# Mutating an antibody Fv against a bacterial acyl-CoA thioester hydrolase

Target, a bacterial YbgC/YbaW family acyl-CoA thioester hydrolase: MLEMQIQPRFQETDALGHINNTVPAVWFESARDPLFRIFSPDLDVHNWHLIIAGYTVQFKRELFYGQSVTIKTGVRRIGSSSFTIWQEAWQQGELAVTGETTLIHFDYRARQSIPLSETHREGLRAWLIES

Starting antibody Fv: VH: EVQLVESGGGLIQPGGSLRLSCAASGLTLSDYAMSWVRQAPGKGLEWVSVILRGGRTFYADSVKGRFTISRDNSKNTLYLQMNSLRAEDTAVYYCARMLGRMDSWGQGTLVTVSS VL: DIQMTQSPSSLSASVGDRVTITCQASQDILDDLNWYQQKPGKAPKLLIYDATSLQTGVPSRFSGSGSGTDFTFTISSLQPEDIATYYCQQDSYLPLTFGQGTRLEIK

Backbone model:
Amino acid sequence: MLEMQIQPRFQETDALGHINNTVPAVWFESARDPLFRIFSPDLDVHNWHLIIAGYTVQFKRELFYGQSVTIKTGVRRIGSSSFTIWQEAWQQGELAVTGETTLIHFDYRARQSIPLSETHREGLRAWLIES
Amino acid sequence: EVQLVESGGGLIQPGGSLRLSCAASGLTLSDYAMSWVRQAPGKGLEWVSVILRGGRTFYADSVKGRFTISRDNSKNTLYLQMNSLRAEDTAVYYCARMLGRMDSWGQGTLVTVSS
Amino acid sequence: DIQMTQSPSSLSASVGDRVTITCQASQDILDDLNWYQQKPGKAPKLLIYDATSLQTGVPSRFSGSGSGTDFTFTISSLQPEDIATYYCQQDSYLPLTFGQGTRLEIK
Repeated sequence: MLEMQIQPRFQETDALGHINNTVPAVWFESARDPLFRIFSPDLDVHNWHLIIAGYTVQFKRELFYGQSVTIKTGVRRIGSSSFTIWQEAWQQGELAVTGETTLIHFDYRARQSIPLSETHREGLRAWLIES
Repeated sequence: EVQLVESGGGLIQPGGSLRLSCAASGLTLSDYAMSWVRQAPGKGLEWVSVILRGGRTFYADSVKGRFTISRDNSKNTLYLQMNSLRAEDTAVYYCARMLGRMDSWGQGTLVTVSS
Repeated sequence: DIQMTQSPSSLSASVGDRVTITCQASQDILDDLNWYQQKPGKAPKLLIYDATSLQTGVPSRFSGSGSGTDFTFTISSLQPEDIATYYCQQDSYLPLTFGQGTRLEIK
């Protein structure tokens, strides 16, 4: 799985001294960029062919300021025009948050899904999570 | 009206101890993060310490191990226990309420550390 | 630690002038920047938070802009009561750090 180290910002804490429950979704979004570069190497919004079909976030433990967080990102499933990203947020060796996001390869002009190319599949396959 | 009033400042010799108090009215201290910020005479502002609503505390490196932030919810009062005082701790000390940022400040109390 | 550098250190201007103060962070702090006003012998007063948001009760002649590392504080038309020292302060990471201050005088 891809790994990204995050230092939580003090501004990201809630009134109880824990990281706000909306923050991990933002970290997960940033951590998807390496996978998105398979489709758009420069992340150019004018050449963008992905749409998010949906995502879930599950909270297992609280996250705290002052300790780094490791975001792990992998590919769970590759469909014909879609793929599923699996993400985990770890702090102090404990799993705190999980996320699952479904992306669709999409033609905005035609407003239709389009098949993943073999190049796309090859790029995604490099990060496929084995069960 | 939110009001914060610091007290307990004074003249102390190096190595001495003082406890500063910050009495609050118009707010319940336990509902907020609270900070101490100091200002040496003629100098800029320096953050000293914060206590979060959940009770976690953090300190500037220059005071860590010497200063202790605490609060007494029954008295609605914030404290700064200052031990092993040094000349460079001479400053006006402010308490501030944090509602995301330091939006309410007290008037300050002067601590002078001198032989 | 994140260092905050203000420019200029002091400034003289006339009533009605546009005043600009800059603040530079030693690393990216997104929009986690606050501006304070401190009059002689008084506690600091929050004017602007999150780089651009005006605190309740603060006159609209005060404004802030910028993100990342470069931030600007502006008084659109200087008033006599604006004589003070102004500080920027970041709250992205502890320790919370302030700029060295900008002393503003009326000429």

Binder residues carry H: for the heavy chain or L: for the light chain, and target residues have no prefix. Numbering is sequential along each chain and follows no antibody scheme. All structures and binding outcomes here were computed, not measured.

The site comprised the target's Q7 to H18 stretch and the loop from F64 to Q67, with F10 and Q11 in a helix. In the starting model, H:L52, H:M98, L:L94 and L:L96 gathered around the F10 ring, while L:D32 formed a salt bridge with R9. The backbone of CDR-L3, the third light-chain binding loop, hydrogen-bonded to the backbone of F10 and Q11. CDR-H2 lay against A15, L16, G17, F64 and Y65. This design was the first running best.

## Variant 1: L:Y93F and L:L94K

With L:Y93F and L:L94K in CDR-L3, the variant was predicted to bind worse than the running best. L:Y93 had rested against Q7 and R9, and L:L94 against F10 and Y65. No reliable pose emerged, but placing a charged lysine beside two aromatic rings may have been costly, as may losing the tyrosine hydroxyl.

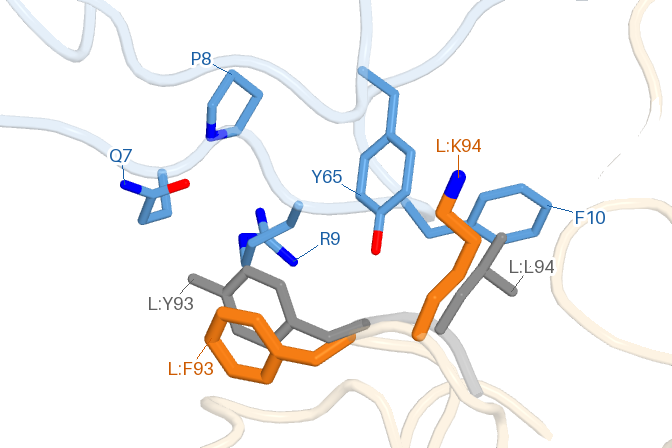
L:Y93F and L:L94K laid onto the earlier pose near Q7, R9, F10 and Y65, with old side chains gray, new ones orange and target residues blue. Each close-up shows one of several predicted models, with close polar atoms joined by dashes; the text goes by what most predictions agree on, which may be fewer bonds.

## Variant 2: L:S92N and L:L96W

The CDR-L3 pair L:S92N and L:L96W scored below the running best. L:S92 had shared a backbone hydrogen bond with F10, and L:L96 had touched the same residue. Tryptophan might have crowded F10, although the new complex was too uncertain to show this.

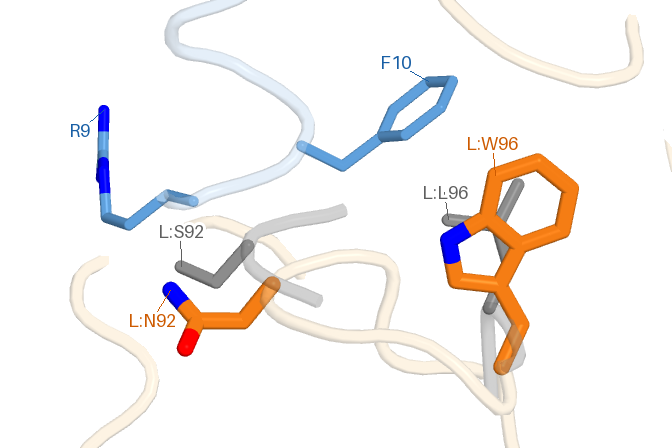
L:S92N and L:L96W beside the target's R9 and F10.

## Variant 3: H:G54M and L:S92D

Predicted affinity decreased with H:G54M and L:S92D. H:G54, in CDR-H2, had only grazed A15 and L16, and the variant could not be placed with confidence. Because L:S92 bonded to F10 through its backbone, any harm from aspartate may have been indirect, through the shape of the loop.

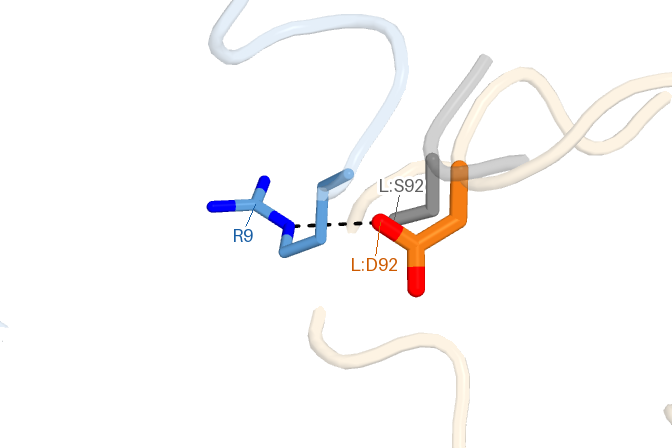
L:S92D shown with the target's R9.

## Variant 4: L:D32H and L:Y93S

The variant carrying L:D32H and L:Y93S underperformed in silico. Both original residues had contacted R9, one from CDR-L1 and one from CDR-L3. Histidine lacks the negative charge needed for the salt bridge, and serine offers far less surface than tyrosine. Either loss could have mattered, but there was no dependable pose to inspect.

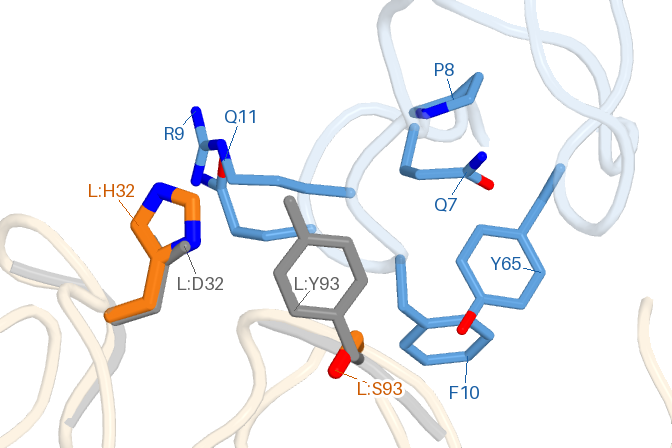
L:D32H and L:Y93S laid onto the earlier pose near Q7, R9, F10 and Q11.

## Variant 5: H:R56K and L:L30I

Two conservative mutations, H:R56K and L:L30I, left predicted affinity about the same and were not kept. In CDR-H2, lysine preserved arginine's hydrogen bond to the Y65 backbone but lost its packing against F64. In CDR-L1, isoleucine leaned on R9 as leucine had. L:D50 also gained a hydrogen bond to Q11, so small gains and losses may have cancelled.

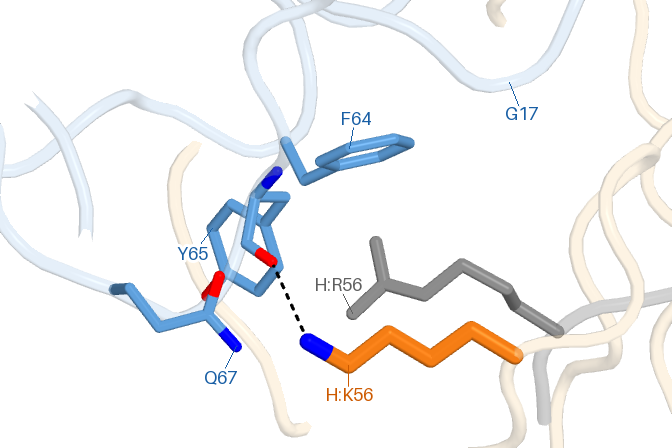
H:R56K among the target's G17, F64, Y65 and Q67.

## Variant 6: H:D31N, H:A33M and H:G54N

Together, H:D31N, H:A33M and H:G54N scored about level with the running best, which stayed in place. Neither CDR-H1 position had made steady contact before, but now H:N31 brushed A15 and H:M33 reached F10. H:N54 settled against G17 and hydrogen-bonded to its backbone, and L:D50 again bonded to Q11. The contacts did not explain why these additions brought no gain.

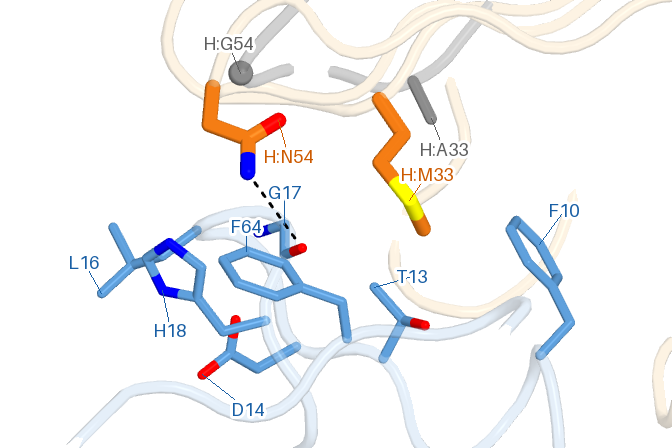
H:G54N and H:A33M near the target's F10, T13, L16 and G17.

## Variant 7: H:F58R and L:D32E

H:F58R with L:D32E gave a poorer predicted binder, for which no trustworthy pose was found. The H:F58 ring in CDR-H2 had packed against Y65, and arginine replaced it with a flexible, charged chain. Glutamate retained the charge that had paired with R9, making the lost ring the likelier cause, though the two mutations were not separated.

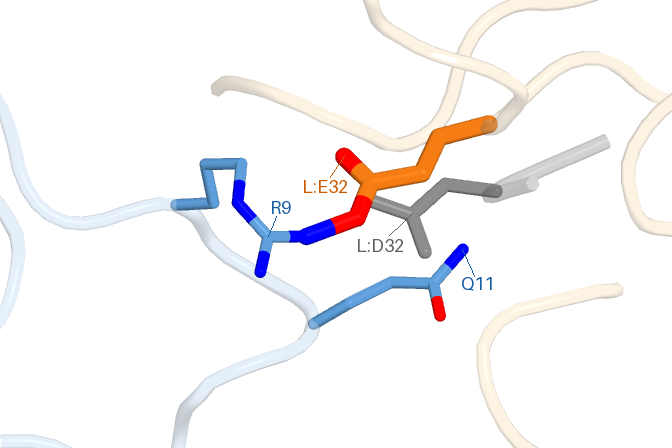
L:D32E beside the target's R9 and Q11.

## Variant 8: H:L52K, H:R56Y and L:D32E

Predicted binding was essentially unchanged by H:L52K, H:R56Y and L:D32E, and none was carried forward. In CDR-H2, H:K52 stayed on F10, exchanged G17 for A15 and hydrogen-bonded to T13. H:Y56 lay against L16 and G17, giving up F64 and Y65. Nearby contacts shifted too: H:V50 and H:F58 met F10 and H:G54 bonded to the A15 backbone, while L:L96 left F10 and H:R53 left L16. L:E32 kept the R9 salt bridge, suggesting that either acid could serve there.

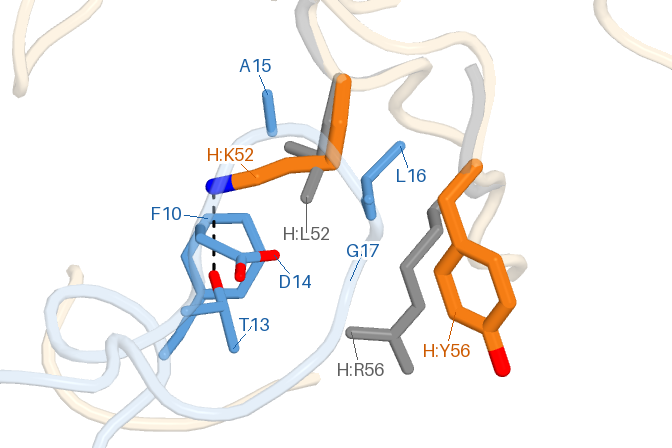
H:L52K and H:R56Y near F10, T13, A15, L16 and G17, with the old binder laid onto the new pose.

## Variant 9: L:D32L and L:Y93F

After L:D32L and L:Y93F, the Fv was predicted to bind worse. Leucine resembles aspartate in shape but cannot pair with the charge of R9, and phenylalanine removed a hydroxyl from the ring beside Q7 and R9. The binding geometry was unresolved, so a shortage of polar partners for R9 was only a plausible explanation.

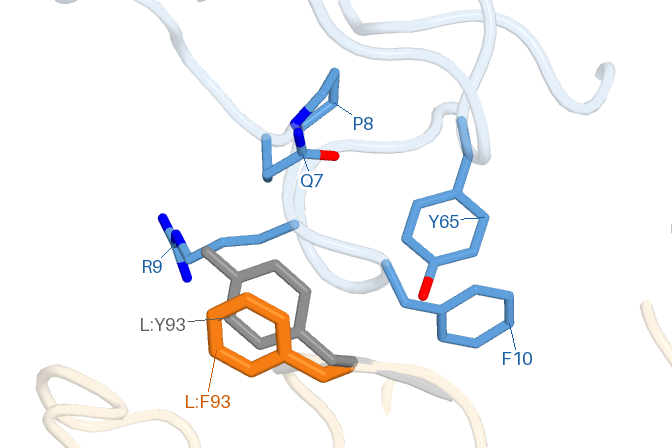
L:Y93F laid onto the earlier pose near Q7, P8, R9, F10 and Y65.

## Variant 10: H:G54K and L:S92I

Combining H:G54K and L:S92I decreased predicted affinity and left the pose uncertain. Glycine had scarcely met A15 and L16, whereas serine had bonded to the F10 backbone. Isoleucine branches close to the main chain and might have disturbed that bond, though the added lysine could also have been responsible.

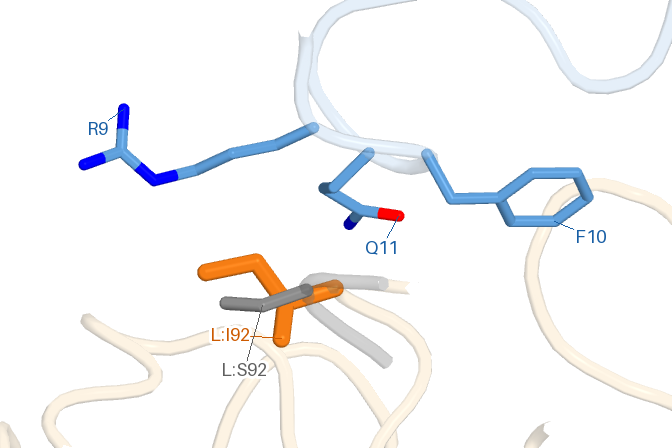
L:S92I with the target's R9, F10 and Q11.

## Variant 11: H:F58P and L:L94M

H:F58P and L:L94M together scored below the running best. Both original side chains had pressed against Y65, and L:L94 against F10 as well. Proline removes the aromatic ring and a backbone hydrogen-bond donor, while methionine is more flexible than leucine. Packing around Y65 may have suffered, but the model offered no firm placement.

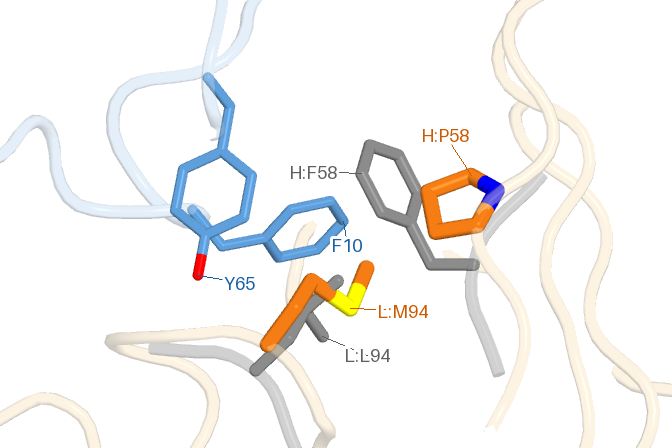
L:L94M and H:F58P around the target's F10 and Y65.

## Variant 12: H:G100K and L:L30P

With H:G100K and L:L30P, the variant was predicted to bind better and became the running best. In CDR-H3, lysine lightly touched Q11, where glycine had made no steady contact. Proline rested on R9, as leucine had. These small differences did not account for the gain. One possibility is that losing a glycine and adding a proline stiffened the loops in a useful shape.

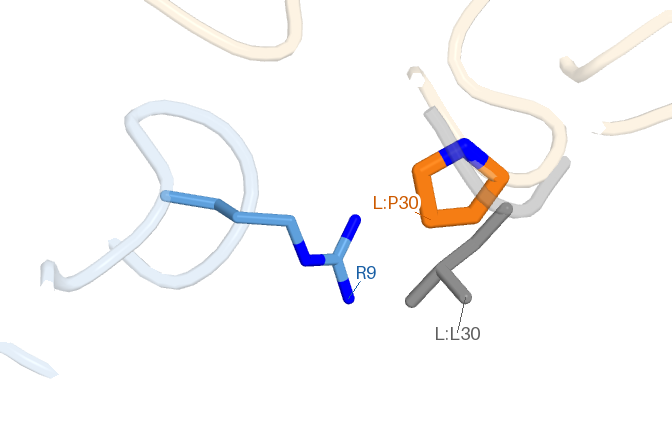
L:L30P beside the target's R9.

## Variant 13: H:A33F and H:R101H

Predicted affinity increased with H:A33F and H:R101H, and both joined the running best. Alanine had lacked a steady partner, whereas phenylalanine reached from CDR-H1 to F10, T13 and G17. In CDR-H3, histidine only skimmed Q11, like the arginine before it, and elsewhere H:R53 lost contact with A15. A broad, rigid ring filling space beside F10 was the likelier source of the gain, although it was not tested alone.

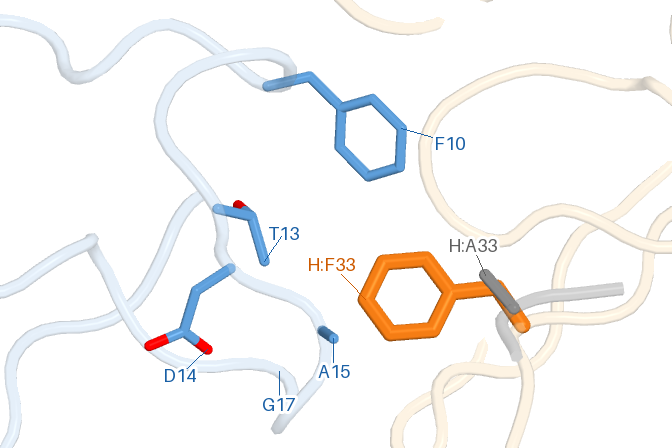
H:A33F among the target's F10, T13, D14, A15 and G17.

## Variant 14: L:D32Y, L:Y93R and L:L96I

The combination of L:D32Y, L:Y93R and L:L96I scored far below the running best. L:Y32 still lay against R9 and Q11, but the salt bridge was gone. L:R93 added hydrogen bonds to the backbone of Q7 and P8, yet brought its positive charge close to R9. L:I96 made only glancing contact with F10, as leucine had in the running best. R9 gained a salt bridge from L:D28 and a hydrogen bond from L:S92, but these apparently could not offset the lost acid and the likely repulsion.

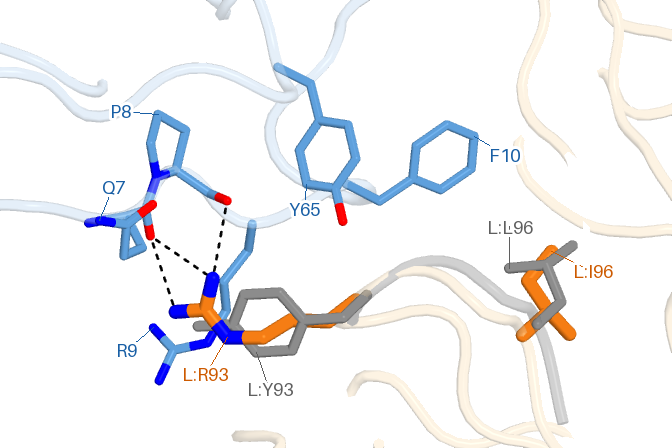
L:Y93R and L:L96I near the target's Q7, P8, R9 and F10.

## Variant 15: H:F33Q and L:D91F

H:F33Q and L:D91F produced a much poorer predicted binder. Glutamine merely brushed F10, T13 and D14, where the ring had packed against F10, T13 and G17. In CDR-L3, L:F91 kept both the backbone hydrogen bond and the packing with Q11. The contacts thus pointed to the loss of H:F33, though replacing a small acid with a bulky ring may also have hurt.

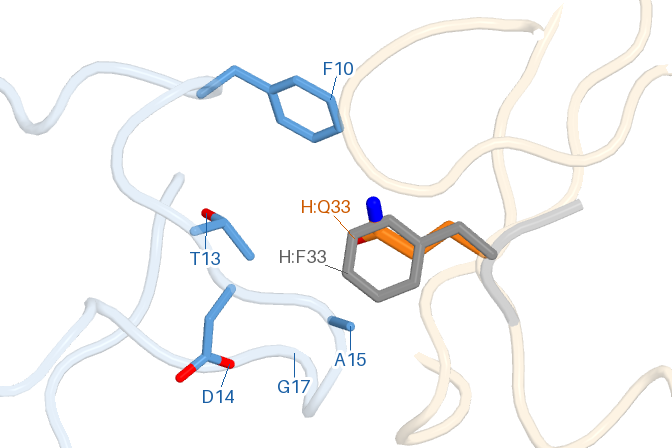
H:F33Q among the target's F10, T13, D14, A15 and G17.

## Variant 16: H:G54S, H:H101R and L:P30L

Adding H:G54S along with the reversions H:H101R and L:P30L made the Fv underperform in silico. Serine picked up a faint contact with L16, arginine lacked histidine's light touch on Q11, and leucine met R9 as proline had. The contacts offered little explanation. The result fitted a role for L:P30 in shaping its loop, without isolating one.

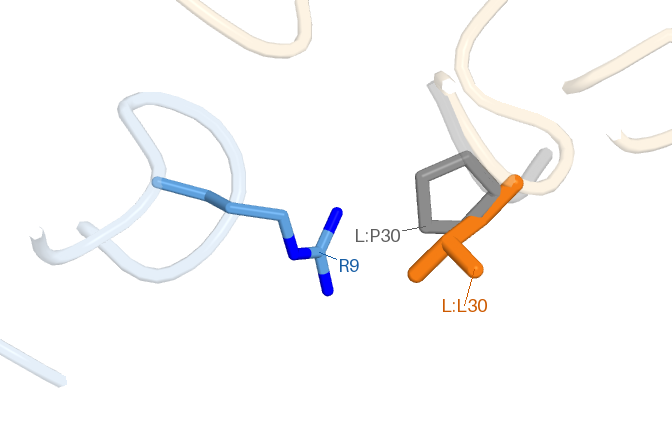
L:P30L beside the target's R9.

## Variant 17: H:R53S, H:G54N and L:L94V

The variant with H:R53S, H:G54N and L:L94V scored above the running best and replaced it. H:S53 traded arginine's packing against L16 for a hydrogen bond to the A15 backbone. H:N54 contacted G17 and bonded to its backbone, where glycine had had no steady partner. L:V94 preserved the packing with F10 and Y65 and the backbone hydrogen bond to Y65, while H:V50 came against F10. Short polar side chains seemed to suit the target loop's exposed backbone, although H:N54 had made the same bond in variant 6 without a net gain.

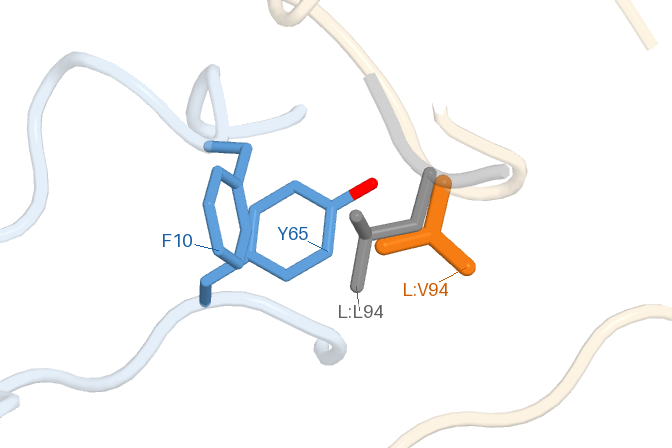
L:L94V beside the target's F10 and Y65.

## The resulting design

Variant 17 was the overall best: VH: EVQLVESGGGLIQPGGSLRLSCAASGLTLSDYFMSWVRQAPGKGLEWVSVILSNGRTFYADSVKGRFTISRDNSKNTLYLQMNSLRAEDTAVYYCARMLKHMDSWGQGTLVTVSS VL: DIQMTQSPSSLSASVGDRVTITCQASQDIPDDLNWYQQKPGKAPKLLIYDATSLQTGVPSRFSGSGSGTDFTFTISSLQPEDIATYYCQQDSYVPLTFGQGTRLEIK

It carried H:A33F, H:R53S, H:G54N, H:G100K, H:R101H, L:L30P and L:L94V. It was predicted to bind far better than the starting design, and its interface was modelled with moderate confidence.

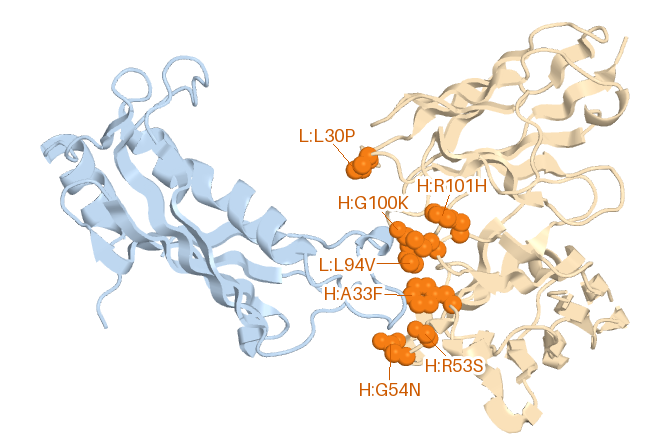
The whole final complex, with the target pale blue, the binder pale orange and side chains that differ from the start as orange spheres.

## What this target wants from a binder

The predictions favored a hydrophobic enclosure for F10, with an aromatic ring at H:33 and aliphatic side chains at H:50, H:52, L:94 and L:96. Beside it, H:F58 and L:V94 covered Y65, and H:R56 bonded to its backbone. Around R9, they favored an acid at L:32, flanked by L:P30 and L:Y93.

Hydrogen bonds completed the favored interface. Short polar residues at H:53 and H:54 engaged the backbone of A15 and G17, L:S92 paired backbone to backbone with F10, and both L:D91 and the H:K100 backbone bonded to Q11.

The predictions argued against removing the acid at L:32, putting positive charge beside R9, giving up the rings at H:33 or H:58, replacing L:S92 or L:Y93, or placing long, flexible side chains at L:94. Every variant combined mutations, so each of these preferences remained an inference, and extra contacts alone did not ensure better predicted binding.